# A nanobody against the mercuric resistance operon regulatory protein

## The starting interface

The starting design was a nanobody that lay against a largely helical surface of the mercuric resistance operon regulatory protein, touching it with all three CDR loops and part of the framework. All structures and outcomes described here were computational predictions, untested by experiment.

Target sequence: MKFRIGELADKCGVNKETIRYYERLGLIPEPERTEKGYRMYSQQTVDRLHFIKRMQELGFTLNEIDKLLGVVDRDEAKCRDMYDFTILKIEDIQRKIEDLKRIERMLMDLKERCPENKDIYECPIIETLMKK

Starting nanobody: EVKLVESGGGLVQPGGSLRLSCAASGSIYRIILMGWYRQTPGKQRDLVADIDIDLNTYYGDSVKGRFTISRDNTKNTVYLQMNSLKPEDTAVYYCYGLDSLTNGYWGQGTQVTVSS

Backbone model:
Amino acid sequence: MKFRIGELADKCGVNKETIRYYERLGLIPEPERTEKGYRMYSQQTVDRLHFIKRMQELGFTLNEIDKLLGVVDRDEAKCRDMYDFTILKIEDIQRKIEDLKRIERMLMDLKERCPENKDIYECPIIETLMKK
Amino acid sequence: EVKLVESGGGLVQPGGSLRLSCAASGSIYRIILMGWYRQTPGKQRDLVADIDIDLNTYYGDSVKGRFTISRDNTKNTVYLQMNSLKPEDTAVYYCYGLDSLTNGYWGQGTQVTVSS
Repeated sequence: MKFRIGELADKCGVNKETIRYYERLGLIPEPERTEKGYRMYSQQTVDRLHFIKRMQELGFTLNEIDKLLGVVDRDEAKCRDMYDFTILKIEDIQRKIEDLKRIERMLMDLKERCPENKDIYECPIIETLMKK
Repeated sequence: EVKLVESGGGLVQPGGSLRLSCAASGSIYRIILMGWYRQTPGKQRDLVADIDIDLNTYYGDSVKGRFTISRDNTKNTVYLQMNSLKPEDTAVYYCYGLDSLTNGYWGQGTQVTVSS
């Protein structure tokens, strides 16, 4: 099944401009064209865009996604080819989880200490968030 | 939340120059691509030029060599220097931005008119 760029954008929840940018970067393959020159995209490209979007939502950079797709695109790709990338990303994710847990604990503590009748200028939540 | 504010449009004679600017504000995420599209009545928005956070540029064929796009990453601001303007460049110019989560944002547009 083939899609025009507008249909692809709608199916993937991105703008057409995003699709053209990713194509220029090589993150998605150049599409086939109709006799009139219109781009026609495959279901494989739909799946690839969904993958890219989800990886970005998880905090991967486009450079990291490009490397990952480069491994996945190889016919003879093996899990070991991903090993070093995976280890480094796991460490990065673990650091982010620790940071988020620290932030969560801080907000929970502030929530427990919030005086209901105090002026906004005396609110420890505001004071803490406004400081570094 | 994210707001794109264009400036610099106006009326200019053929052969003249204009400089457009667009500043992005209110984004929690990095703005990885910024650029300009233009639209004449009854037509789709056409890519004029864009520039990503690594300063890689792309130009539409009709403006290559006449327009220069640049970007200040510290201000999240993109600039379009338009030289050797032609009546065919008359259009509403829209700023466009793409953040790192694939969200796209459009400015309100600024009119550029090239006329004698």

Residues are numbered sequentially along each chain, not by an antibody scheme. In CDR1, Ile32 rested against target Leu62 and Leu33 against target Tyr21. In CDR2, Asp52 hydrogen-bonded to that tyrosine, while Asp50 and Tyr58 met target Arg24. CDR3 reached target Glu17, Thr18, Tyr21, Gln56 and Glu57, and framework residues Tyr37 and Trp106 also lay against Glu17. Each mutant carried one edit to the working design, the best found up to that point, and was compared with it.

## CDR3 and the contacts with target Arg24

The Thr102 to Ile mutant, in CDR3, was predicted to engage the target less strongly than the starting design. The threonine had only grazed target Val14, Thr18, Tyr22, Lys53 and Gln56, and with isoleucine the binder could not be placed reliably. A larger side chain without a hydroxyl may have fitted these mostly polar surroundings poorly.

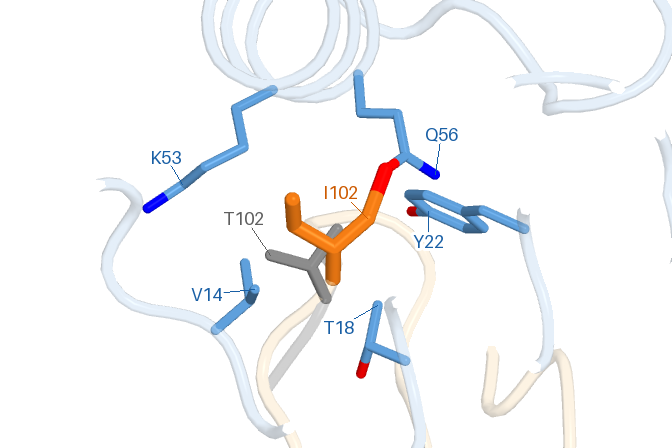
Binder Thr102 to Ile beside target Val14, Thr18, Tyr22, Lys53 and Gln56, with the old side chain gray, the new one orange and target residues blue. Only one of the repeated predictions is pictured each time, with dashes for its possible hydrogen bonds; the text counts only contacts that most of the models share.

Asp50 to Trp, in CDR2, was likely a setback. The aspartate had formed a salt bridge with target Arg24, and the mutant's binding mode was uncertain. A bulky, neutral indole presumably could not replace that charge pairing.

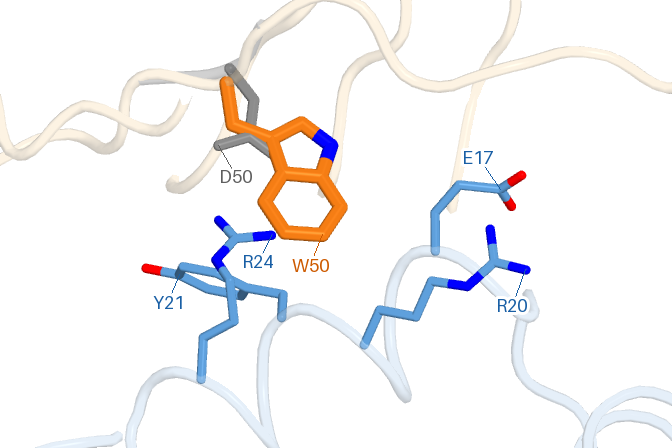
Asp50 to Trp, laid onto the earlier design's pose, with target Glu17, Arg20, Tyr21 and Arg24.

Tyr58 to Ser, also in CDR2, probably made a worse binder. The ring had lain against target Arg24, and no dependable arrangement emerged with serine, which was perhaps too short to cover the arginine.

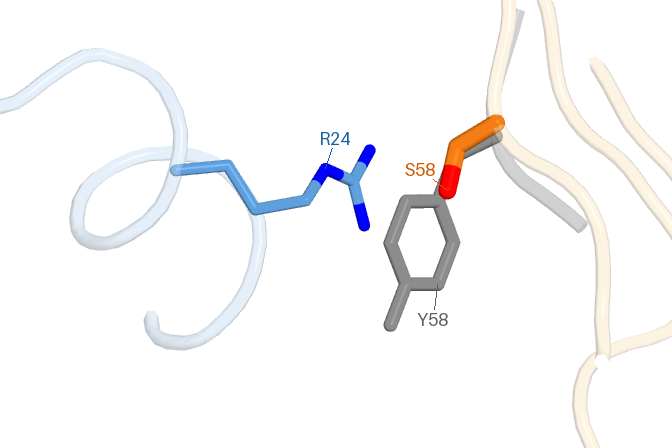
Tyr58 to Ser beside target Arg24.

With Tyr96 changed to Phe in CDR3, the modelled binder engaged the target far more strongly. The tyrosine had touched target Glu17 and hydrogen-bonded to Thr18, whereas phenylalanine kept the Glu17 contact, gave up the bond and lay against Asn15. The hydroxyl may have cost more to bury than its bond repaid, or held the ring in a poorer position. This mutant became the working design.

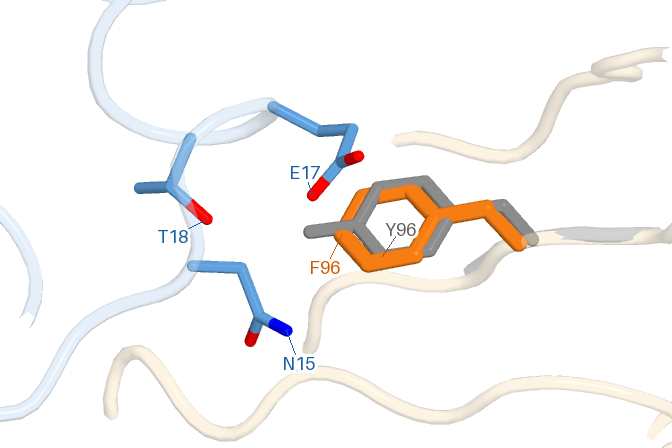
Tyr96 to Phe among target Asn15, Glu17 and Thr18.

Tyr58 to Asn was likely a large setback. The ring's contact with target Arg24 again gave way to an uncertain complex. Together with the serine result, this suggested that the arginine favored a broad aromatic face over a small polar group.

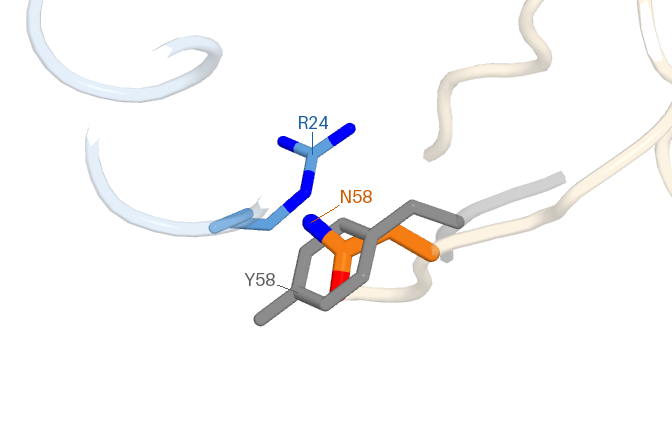
Tyr58 to Asn beside target Arg24.

## Target Tyr21 and the surrounding surface

Leu33 to Tyr, in CDR1, probably gave a better binder. Both side chains rested against target Tyr21, but the larger ring may have offered a fuller aromatic contact. Binder Leu101 also recovered a contact with target Glu57 that had lapsed since the start. The edit was carried forward alongside Phe96.

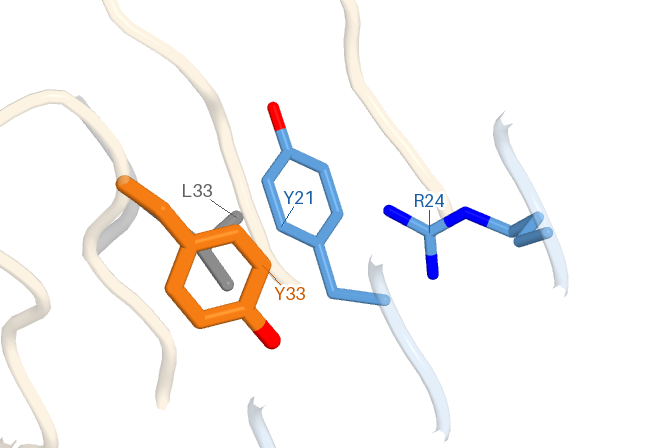
Leu33 to Tyr with target Tyr21 and Arg24.

The Asp50 to Pro mutant was expected to bind far less strongly than the working design. It could not be positioned with confidence. Like tryptophan, proline removed the charge that paired with target Arg24, and it may also have strained the backbone.

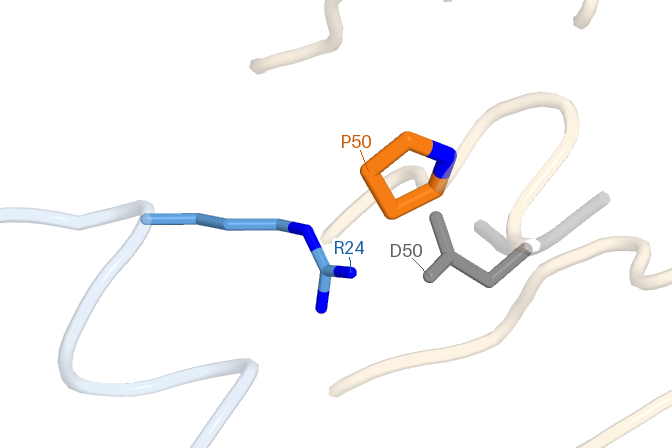
Asp50 to Pro beside target Arg24.

Gly104 to Leu, in CDR3, was likely a major step backward. Glycine had only brushed target Asn15, yet leucine left the complex ill defined. There may have been little room for a side chain there.

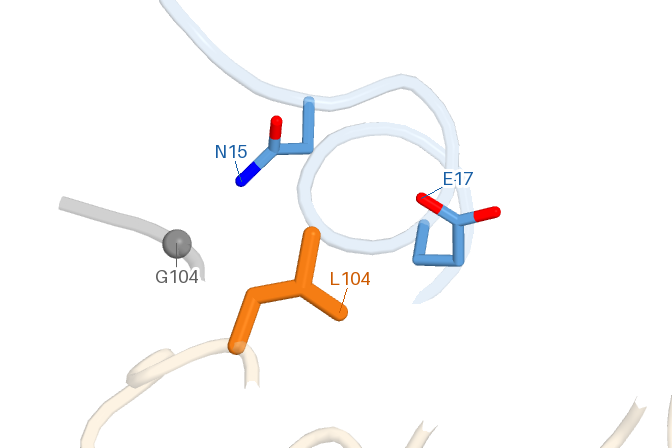
Gly104 to Leu near target Asn15 and Glu17.

Ile32 to Met, in CDR1, probably produced a much worse binder. Isoleucine had sat against target Leu62, whereas methionine merely skimmed target Tyr21, and binder Asp52 lost its hydrogen bond to that tyrosine. Hydrophobicity alone seemed insufficient, so the compact, branched shape may have mattered.

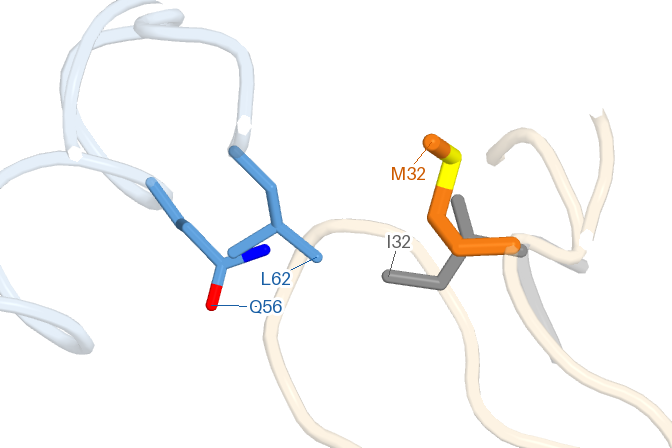
Ile32 to Met with target Gln56 and Leu62.

Changing Gly104 to Arg greatly weakened predicted engagement. No reliable placement replaced the glycine's light touch on target Asn15. Although target Glu17 lay nearby, a positive charge apparently did not compensate for the added bulk.

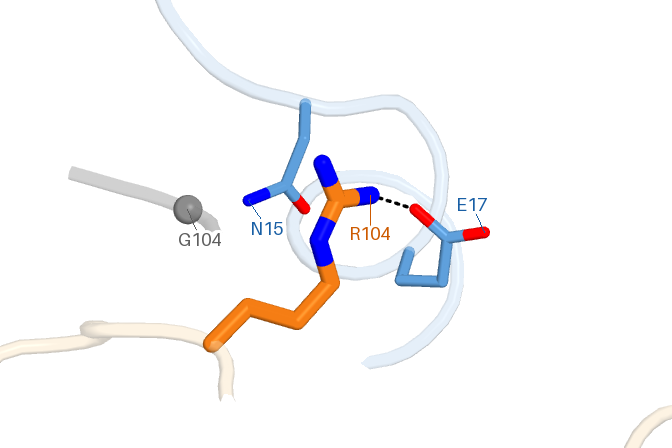
Gly104 to Arg near target Asn15 and Glu17.

## Along CDR3 and CDR2

Thr102 to Ser was likely an improvement. In the working design, threonine had leaned on target Lys53. Serine kept that contact and hydrogen-bonded to target Tyr22 and Gln56, with its backbone also bonding to Gln56, while binder Leu101 settled against the same glutamine. Removing a methyl group plausibly let the hydroxyl approach its partners, consistent with the poorer result for the larger isoleucine. Ser102 joined Phe96 and Tyr33 in the working design.

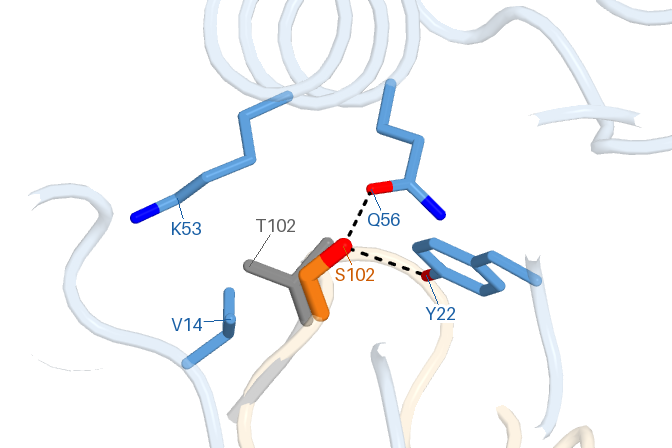
Thr102 to Ser among target Val14, Tyr22, Lys53 and Gln56.

Asp50 to Trp, tried again in this new background, probably made a far worse binder. The salt bridge to target Arg24 was forfeited and the binding mode was once more uncertain, suggesting that gains elsewhere had not made the aspartate dispensable.

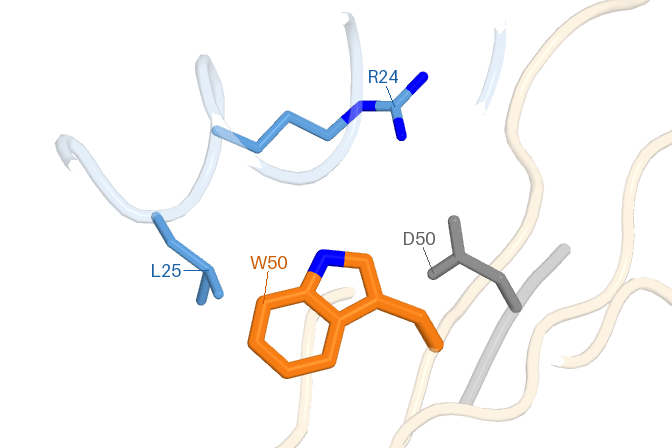
Asp50 to Trp with target Arg24 and Leu25.

The Asn56 to Arg mutant, in CDR2, was predicted to bind about as strongly as the working design. Asparagine had made no consistent contact, and arginine reached target Tyr21, Leu25 and Asn63 only faintly. Binder Asp52 gained packing against Tyr21, but Ser102 lost its backbone bond to target Gln56. These shifts may have offset one another, and the edit was not kept.

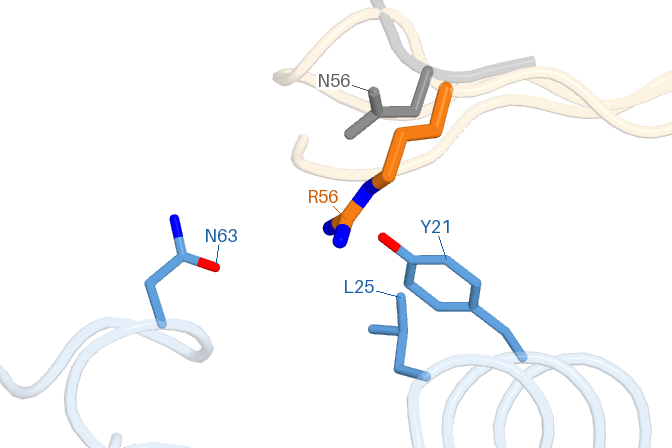
Asn56 to Arg with target Tyr21, Leu25 and Asn63.

Gly104 to Tyr was likely a severe setback. As with leucine and arginine, the slight contact with target Asn15 gave way to an unresolved complex. Similar results from aliphatic, charged and aromatic side chains pointed to limited space, or to a backbone shape that needed glycine.

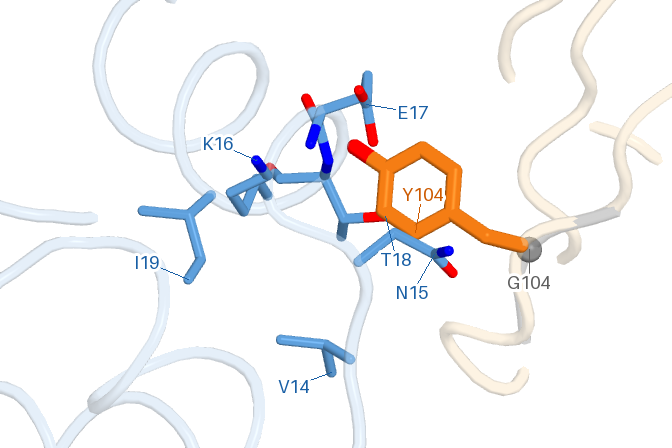
Gly104 to Tyr, laid onto the earlier design's pose, with target Val14, Asn15, Lys16, Glu17, Thr18 and Ile19.

## Around target Tyr21 and Leu62

Leu98 to Ile, in CDR3, was probably a neutral change. Leucine had nestled against target Thr18, Tyr21 and Tyr22. Isoleucine retained Thr18 and Tyr21 but not Tyr22, and binder Asp52 lost its bond to Tyr21. The site seemed to accept either aliphatic shape, and leucine stayed.

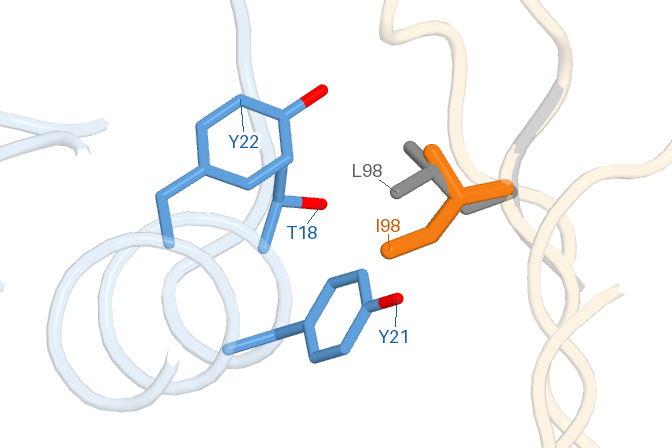
Leu98 to Ile against target Thr18, Tyr21 and Tyr22.

With Arg30 changed to Pro in CDR1, computed engagement stayed about the same. Neither residue touched the target consistently, which may explain the tolerance, although binder Asp52 lost its bond to target Tyr21 and Leu101 its contact with target Glu57. The edit was not adopted.

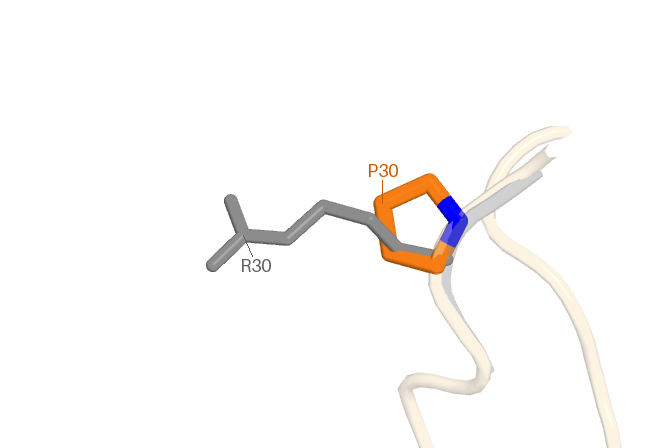
Arg30 to Pro, with no target residue close enough to be drawn.

Tyr33 to His was likely a large step backward. Tyrosine had lain against target Tyr21, while histidine yielded no trustworthy placement. Since leucine had also supported this contact, the position seemed to need hydrophobic surface that the smaller, more polar ring could not supply.

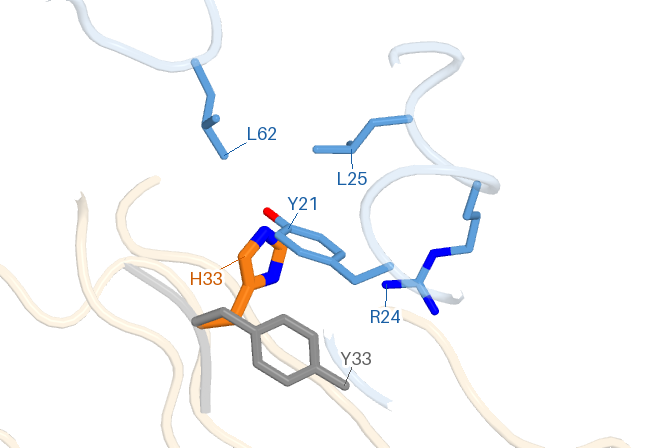
Tyr33 to His, laid onto the earlier design's pose, with target Tyr21, Arg24, Leu25 and Leu62.

Ile32 to Gln probably gave a worse binder. Glutamine made no steady contact where isoleucine had met target Leu62, and the bond from binder Asp52 to target Tyr21 disappeared. Because neutral mutants had also lost that bond, the missing Leu62 contact was the likelier cause, both here and with methionine.

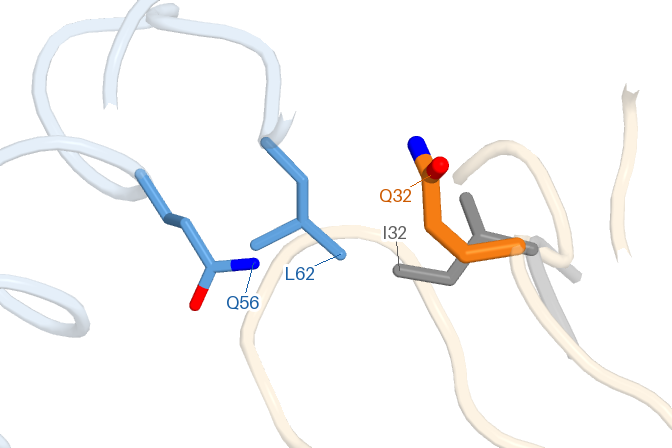
Ile32 to Gln with target Gln56 and Leu62.

## What the target favored

The best design combined Leu33 to Tyr, Tyr96 to Phe and Thr102 to Ser. Its interface was modelled with confidence, and it was predicted to bind far better than the starting nanobody.

Final nanobody: EVKLVESGGGLVQPGGSLRLSCAASGSIYRIIYMGWYRQTPGKQRDLVADIDIDLNTYYGDSVKGRFTISRDNTKNTVYLQMNSLKPEDTAVYYCFGLDSLSNGYWGQGTQVTVSS

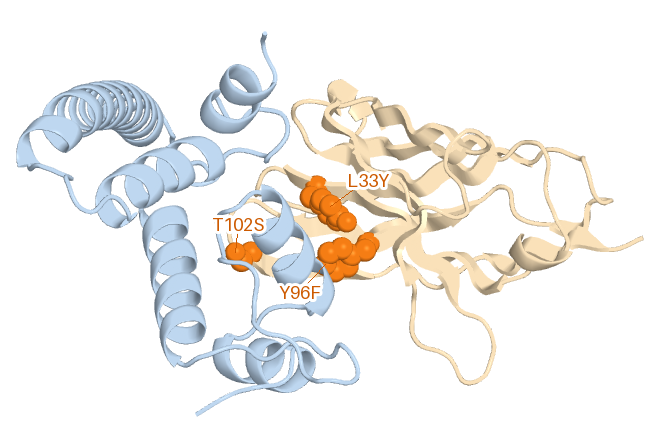
The final complex, with the target pale blue, the binder pale orange and the side chains that differ from the start as orange spheres.

Around target Tyr21, the predictions favored hydrophobic cover from tyrosine at binder position 33 and leucine or isoleucine at 98, with the branched Ile32 against target Leu62. At target Arg24, they favored the negative charge of Asp50 and the ring of Tyr58. Position 96 did better with phenylalanine than tyrosine against target Asn15 and Glu17, and position 102 did best with a small hydroxyl side chain able to bond to target Tyr22 and Gln56. Binder Tyr37, Asp52, Ser100, Leu101 and Trp106 also made contacts but were never varied, while positions 30 and 56 tolerated the edits tried.

The predictions argued against removing the charge at binder position 50, putting small polar residues at 58, or placing histidine at 33. They also disfavored long, flexible side chains at 32, added hydrophobic bulk at 102, and large side chains in place of Gly104.